Side-chain swaps in a nanobody against a bacterial DNA repair methyltransferase

The target is a bacterial methylated-DNA--[protein]-cysteine S-methyltransferase: MLGCITFIKNVKKNSFAERVRDAVRQIPRGETRSYREVARAIGHPGAARAVGTVMKNNHDLSVPCHRVIRANGEIGGFNRGGSEAKKKLLKLESAI

The starting nanobody, numbered sequentially along its chain, is: EVQLVESGGGLVQAGGSLRLSCVASGIITDDDLMAWYRQPPGNERDWVATIYQGDTEYADSVKGRFTVSRDNAKNTLYLQMNSLEPEDTATYYCWDHLYDIWGQGTLVTVSS

Modelled complex:
């Protein structure tokens, strides 16, 4: 909607955190992305650590934070039960 | 409406140091992702450093030599540049994600 007529509609600025959450919501079940890949997808390739901070602080259950892992394949942390819980979720989704 | 103004650039010999400042005319908070970029003469703009809340990240070419920081009370972003090399010669720009704006840049020239 916004992309059709940008100069005659109210443009809501999205915080960095909101843009990260929206990008992570787009990761399908059964897939993962790296923190770097998420940062690149939102136009900020130098923000991989910042993406991690947004995921760490996220409490919105609709955001599949567990699908974001390190580029080397390491699972990383997870604010909903640590790396073991994250690993279990990824296995249930056949993402690893 | 919000403007970013970079300053602190100049001519410096290799091995020297400079501190760049970027003053915003609007309020900066920890929720603002801010970054430094640079554009070497005749080249594209390259990412240098990012700050978001307490996190910083650096391009490999500047890691260990450059430090990004900010003072939200002064609406100012800083770039401390040490051990400067001739390849650091560029126009340096600051950028703010929330306002989606760039400064006009400050030129850094590093002579050998």
């Amino acid at each position: 909607m916004l992309g059709c007529i940008t100069f005659i509609k109210n443009v809501k600025k999205n915080s960095f955190a909101e843009r990260v959450r929206d990008a992570v919501r787009q990761i399908p079940r059964g897939e993962t992305r790296s923190y770097r890949e998420v940062a690149r997808a939102i136009g900020h390739p130098g923000a991989a650590r910042a993406v991690g901070t947004v995921m760490k602080n996220n409490h919105d259950l609709s955001v599949p934070c567990h699908r974001v892992i390190r580029a080397n394949g390491e699972i990383g942390g997870f604010n909903r039960g640590g790396s073991e819980a994250k690993k279990k979720l990824l296995k249930l989704e056949s993402a690893i | 409406e919000v403007q970013l103004v970079e300053s602190g650039g100049g001519l410096v010999q290799a091995g020297g140091s400079l501190r760049l400042s970027c003053v915003a005319s609007g309020i900066i908070t920890d929720d603002d992702l801010m970054a430094w970029y640079r554009q070497p003469p005749g080249n594209e703009r390259d990412w240098v450093a990012t700050i978001y809340q307490g996190d910083t990240e650096y391009a490999d070419s500047v890691k260990g030599r450059f430090t990004v920081s900010r003072d939200n009370a002064k609406n100012t972003l800083y770039l401390q540049m040490n051990s400067l090399e001739p390849e650091d010669t560029a126009t340096y720009y600051c950028w703010d994600h929330l306002y989606d704006i760039w400064g006009q840049g400050t030129l850094v020239t590093v002579s050998s």

All structures and binding effects here are model predictions, so experiments might show something different.

Problem: Does D55A, in the binder's CDR2, leave predicted binding unchanged?

Solution: No, it goes up sharply. Asp55 hydrogen-bonds to the target's Thr53, whereas Ala55 rests against the target's Arg49, and the binder's Glu57 gains contact with target Gly46. Perhaps the short aspartate holds its charge too close to this helix for one hydrogen bond to repay the cost of shedding water. D55A becomes the baseline.

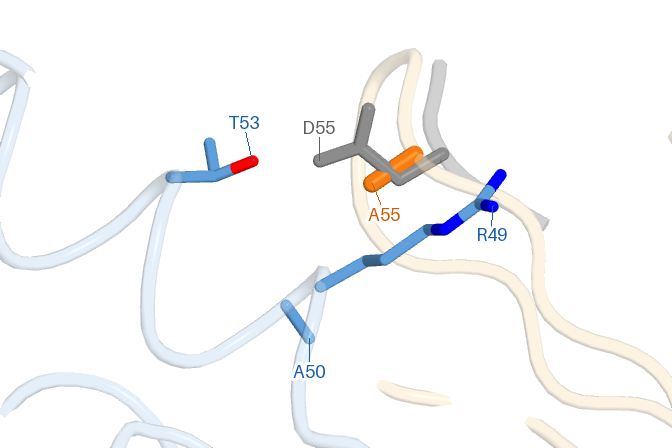
D55A beside Arg49, Ala50 and Thr53, with the old side chain gray, the new one orange and target residues blue. Only one of the repeated predictions is pictured each time, with dashes for its possible hydrogen bonds; the discussion ignores those that don't recur across predictions.

Problem: Characterise the predicted binding outcome of L33I, in CDR1.

Solution: Binding is severely impaired. Leu33 lies against the target's Phe16, but with isoleucine the model cannot place the binder reliably. The two are equal in size, so branching next to the backbone may be what spoils the fit. Leucine stays.

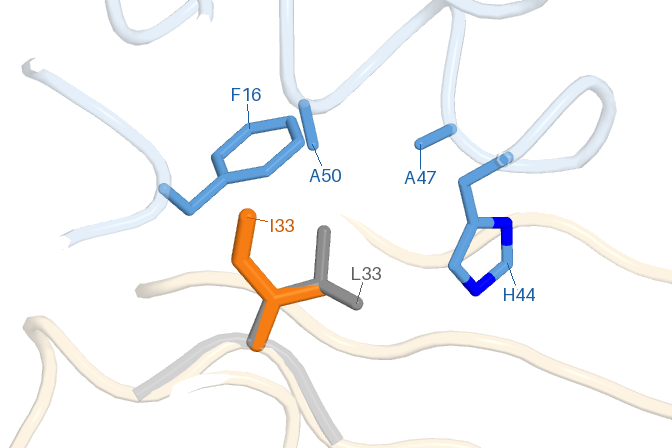
L33I, laid onto the baseline pose, near target Phe16, His44, Ala47 and Ala50.

Problem: Does T50S, in CDR2, make the modelled binder stickier to the target?

Solution: No, far less sticky. The binder's Thr50 hydrogen-bonds to the backbone of target Gly46, and the serine variant has no dependable pose. Serine keeps the hydroxyl, which suggests that threonine's methyl helps aim it or fills needed space. The swap is dropped.

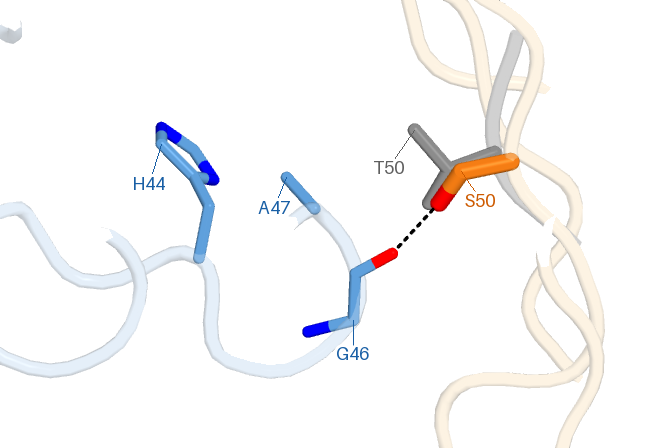
T50S near target His44, Gly46 and Ala47.

Problem: Would T56N+L98I, in CDR2 and CDR3, hurt the binder's predicted grip?

Solution: Yes, it would weaken it. Binder residue 56 only grazes target Arg49 before and after. Leu98 packs against target Lys12, while Ile98 merely brushes Lys13. That loss may outweigh a new contact between the binder's Glu57 and Arg49, but neither swap can be blamed alone. Both are discarded.

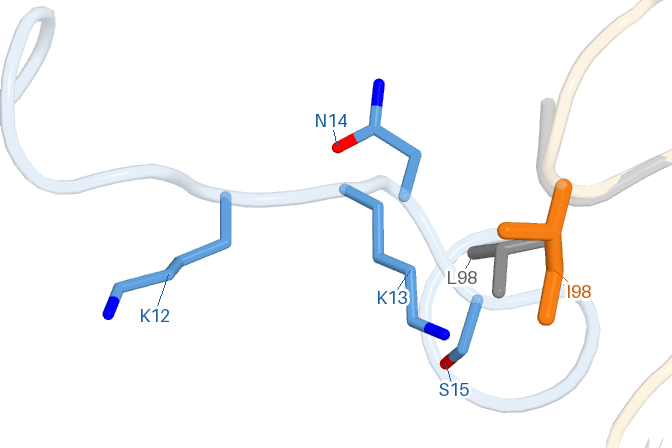
L98I beside target Lys12, Lys13, Asn14 and Ser15.

Problem: How would you characterise the impact of T50A+E57I, both in CDR2, on the computed bound state?

Solution: It is strongly destabilised, and no convincing complex emerges. Alanine cannot make Thr50's hydrogen bond to target Gly46. Isoleucine cannot reproduce Glu57's salt bridge to target Arg36 or its hydrogen bonds to the backbone of Ala48 and Arg49. Either loss could be responsible, and the baseline stands.

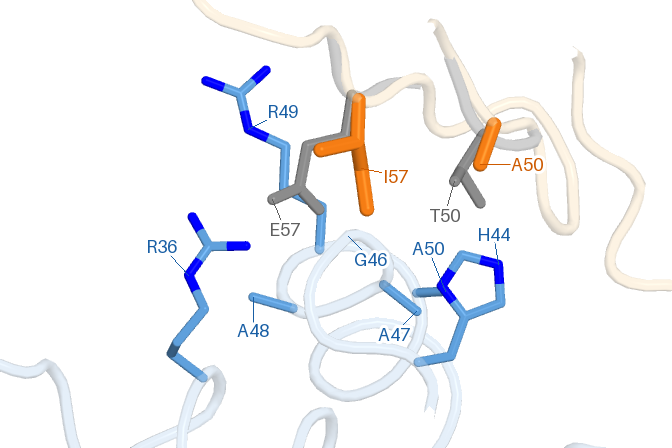
T50A+E57I, laid onto the baseline pose, with target Arg36, His44 and Gly46 through Ala50.

Problem: Does T50H+H97T, in CDR2 and CDR3, leave predicted binding unchanged?

Solution: No, it falls steeply, and the binder's placement becomes uncertain. A bulky ring replaces Thr50 next to target Gly46, while a short threonine replaces His97, which leans on target Phe16 and Arg19. Crowding at one site or a gap at the other could explain it. Neither swap is kept.

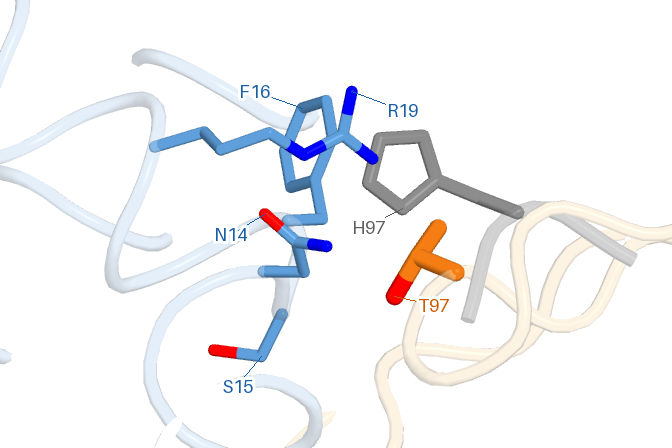
H97T near target Asn14, Ser15, Phe16 and Arg19.

Problem: Characterise the predicted binding outcome of E57Q, in CDR2.

Solution: Binding is badly impaired, with no trustworthy pose. Glutamine has nearly glutamate's shape but lacks its charge. The binder therefore seems to need a carboxylate here, to pair with target Arg36 and accept hydrogen bonds from the backbone at Ala48 and Arg49, where a helix begins. Glu57 stays.

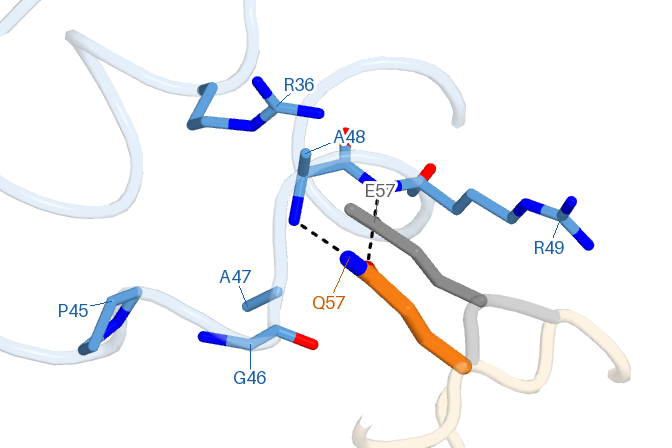
E57Q with target Arg36 and Pro45 through Arg49.

Problem: Does Q53T, in CDR2, make the modelled binder stickier?

Solution: No, much less sticky. The binder's Gln53 lies across the target's Thr53 and hydrogen-bonds to its Asn57. After the swap, the model settles on no clear arrangement. Threonine is polar too, but probably too short to do both jobs, and the baseline is retained.

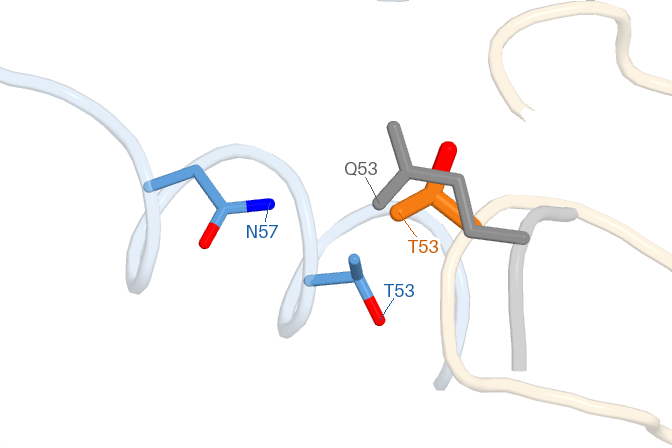
Q53T, laid onto the baseline pose, near target Thr53 and Asn57.

Problem: Would H97F, in CDR3, hurt the binder's predicted grip?

Solution: No, it would improve it. Like histidine, Phe97 packs against target Phe16 and Arg19, but it also touches Lys13 and His44, and its backbone hydrogen-bonds to Lys13. A larger, less polar ring plausibly suits the aromatic neighbours and the arginine's hydrocarbon stem. H97F joins the baseline.

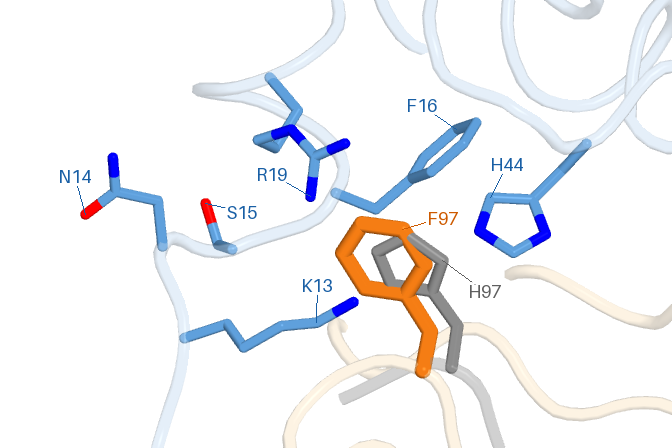
H97F among target Lys13 through Phe16, Arg19 and His44.

Problem: What impact does L98F, in CDR3, have on the computed bound state?

Solution: It is essentially unaltered. Leu98 packs against target Lys12 and shares a backbone hydrogen bond with Lys13, whereas Phe98 only skims Lys12 through Ser15. The binder's Val2 and Ile101 also lose touch with target Asn10, and its Tyr99 with Lys12. The contacts do not explain why these losses cost so little. The swap is not adopted.

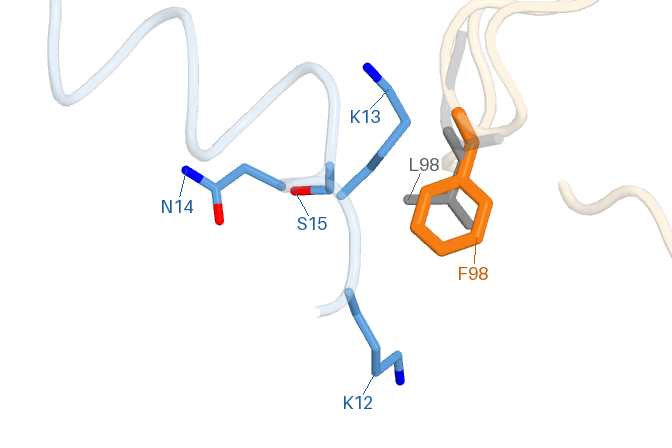
L98F beside target Lys12 through Ser15.

Problem: Does I27E+L98N, in CDR1 and CDR3, leave predicted binding unchanged?

Solution: No, it goes up. Ile27 has no lasting target contact, and Glu27 just brushes target Lys12. Asn98 keeps leucine's contacts with target Lys12 and Lys13, and adds packing and hydrogen bonds with Asn14. The binder's Phe97 also engages Asn14 and its Asp32 forms a salt bridge with Lys12, though its Ile101 leaves Asn10. Polar groups seem to suit this lysine-rich loop, but the credit cannot be divided. Both swaps enter the baseline.

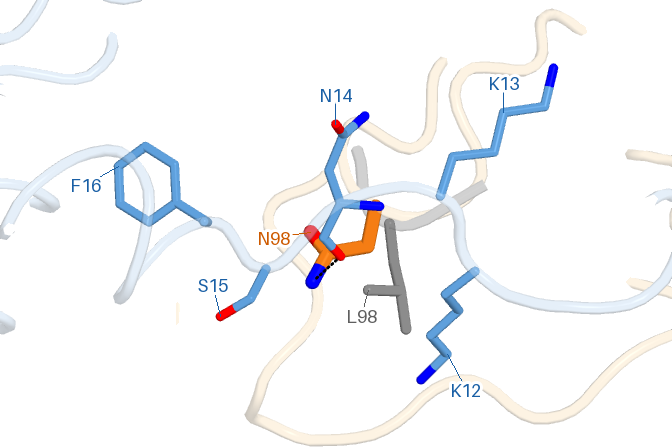
L98N with target Lys12 through Phe16.

Problem: Characterise the predicted binding outcome of Y52W, in CDR2.

Solution: Binding is impaired. Tyr52 nestles among the target's Phe16, Ala50, Thr53 and Val54. Tryptophan touches all of these plus Ala17, and the binder's Trp47 reaches target His44, but the binder's Gln53 loses its hydrogen bond to target Asn57. The bigger ring may be nudging its neighbour aside. Tyrosine stays.

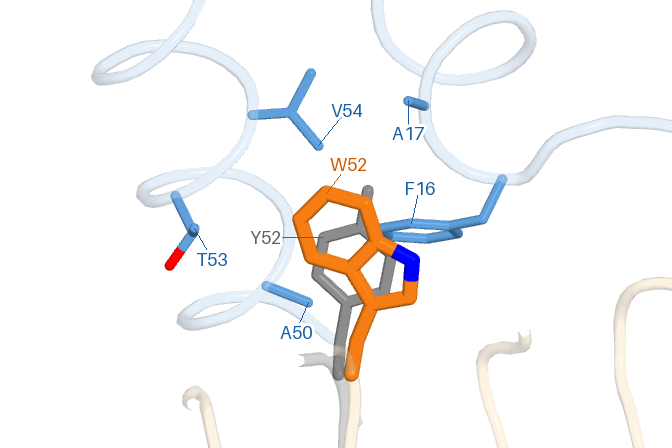
Y52W among target Phe16, Ala17, Ala50, Thr53 and Val54.

Problem: Does Y52V, at the same position, make the modelled binder stickier?

Solution: No, far less sticky, and no credible docking remains. Valine is hydrophobic but probably much too small to span the surface that tyrosine covers between target Phe16 and Val54. The baseline is unchanged.

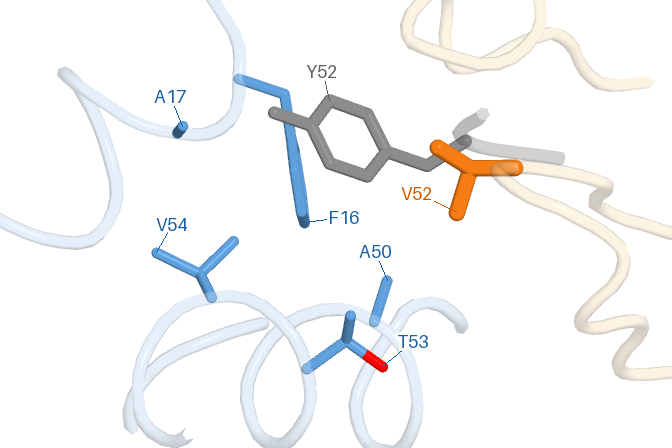
Y52V near target Phe16, Ala17, Ala50, Thr53 and Val54.

Problem: Would A55E, in CDR2, hurt the binder's predicted grip?

Solution: No, it should hold about steady. Glu55 keeps alanine's contact with target Arg49 and adds a salt bridge to it. The binder's Trp47 gains contact with target His44, while its Glu57 stops packing on Gly46. A surface salt bridge may only repay its desolvation cost. Since glutamate is tolerated, the original aspartate's drawback was probably its geometry rather than charge alone. Ala55 remains.

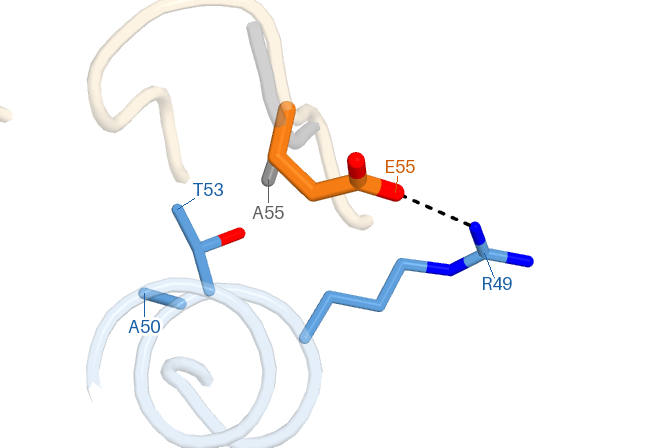
A55E beside target Arg49, Ala50 and Thr53.

Problem: How does F97I, in CDR3, affect the computed bound state?

Solution: It is destabilised. Ile97 still touches target Phe16 and Arg19 but gives up phenylalanine's packing and backbone hydrogen bond with Asn14. Next door, the binder's Asn98 loses its contact with target Lys12 and its backbone pairing with Lys13 and Asn14. The flat ring apparently helps hold CDR3 against this loop, so Phe97 stays.

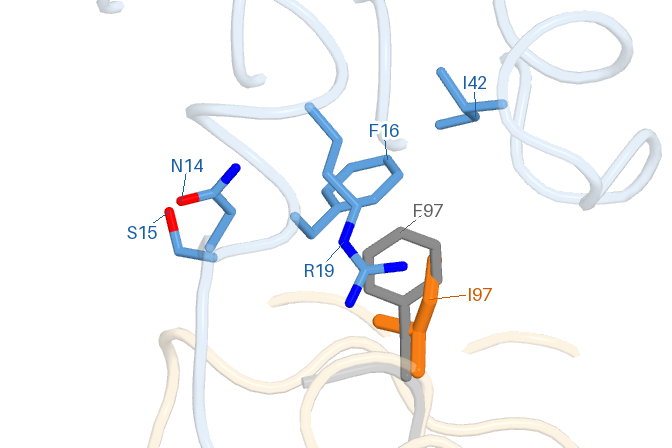
F97I with target Asn14, Ser15, Phe16, Arg19 and Ile42.

Problem: Does Y52L, in CDR2, leave predicted binding unchanged?

Solution: No, it goes down. Leucine keeps tyrosine's contacts with target Phe16, Ala50 and Thr53 but misses Val54. Elsewhere the binder picks up contacts with target Ala47 and Lys13, yet loses the Asp32 salt bridge and Asn98 packing at Lys12, along with Phe97's hydrogen bond to Asn14. An underfilled site may let the whole binder shift. The swap is set aside.

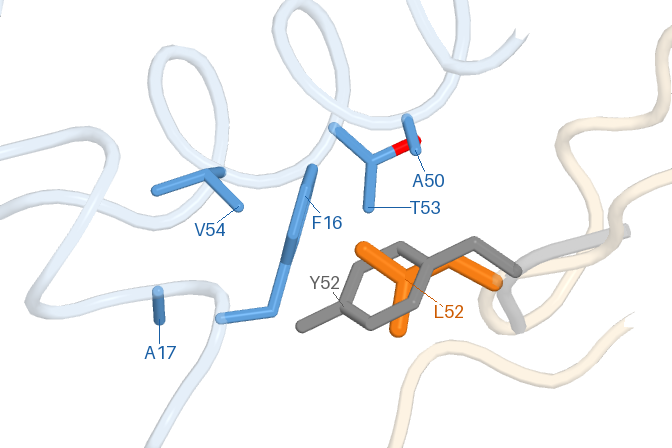
Y52L among target Phe16, Ala17, Ala50, Thr53 and Val54.

The best design overall carries I27E+D55A+H97F+L98N, has a confidently modelled interface and is predicted to bind far better than the start: EVQLVESGGGLVQAGGSLRLSCVASGEITDDDLMAWYRQPPGNERDWVATIYQGATEYADSVKGRFTVSRDNAKNTLYLQMNSLEPEDTATYYCWDFNYDIWGQGTLVTVSS

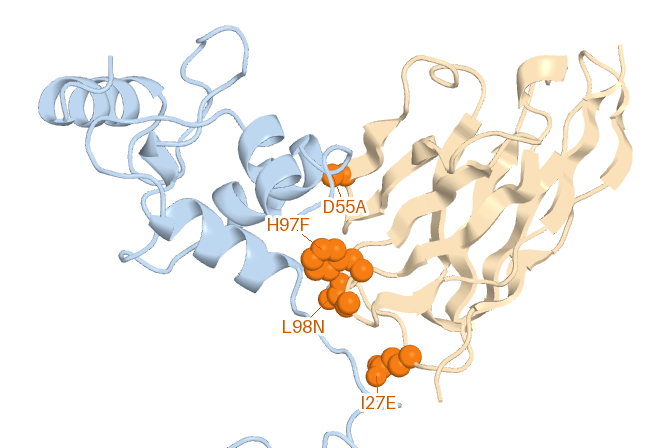
The final complex, with the target pale blue, the binder pale orange and the changed side chains as orange spheres.

What does this target want from a binder? Around its Phe16, the predictions favor closely fitted hydrophobic side chains: leucine at binder position 33, tyrosine at 52 and phenylalanine at 97. Along its neighbouring surface they favor precise polar partners, with binder Thr50 at the Gly46 backbone, Glu57 at Arg36 and the Ala48 and Arg49 backbone, and Gln53 reaching Asn57. Binder position 55 accepts alanine or glutamate, and the target's Lys12 to Asn14 loop is best served by Asn98 with Glu27, a benefit seen only for the pair.

The predictions argue against aspartate at binder position 55, removing the charge at 57, shortening 50 or 53, isoleucine at 33 or 97, and moving away from tyrosine's size at 52. Even swaps that look conservative can be costly in these models, and an extra contact need not bring a gain.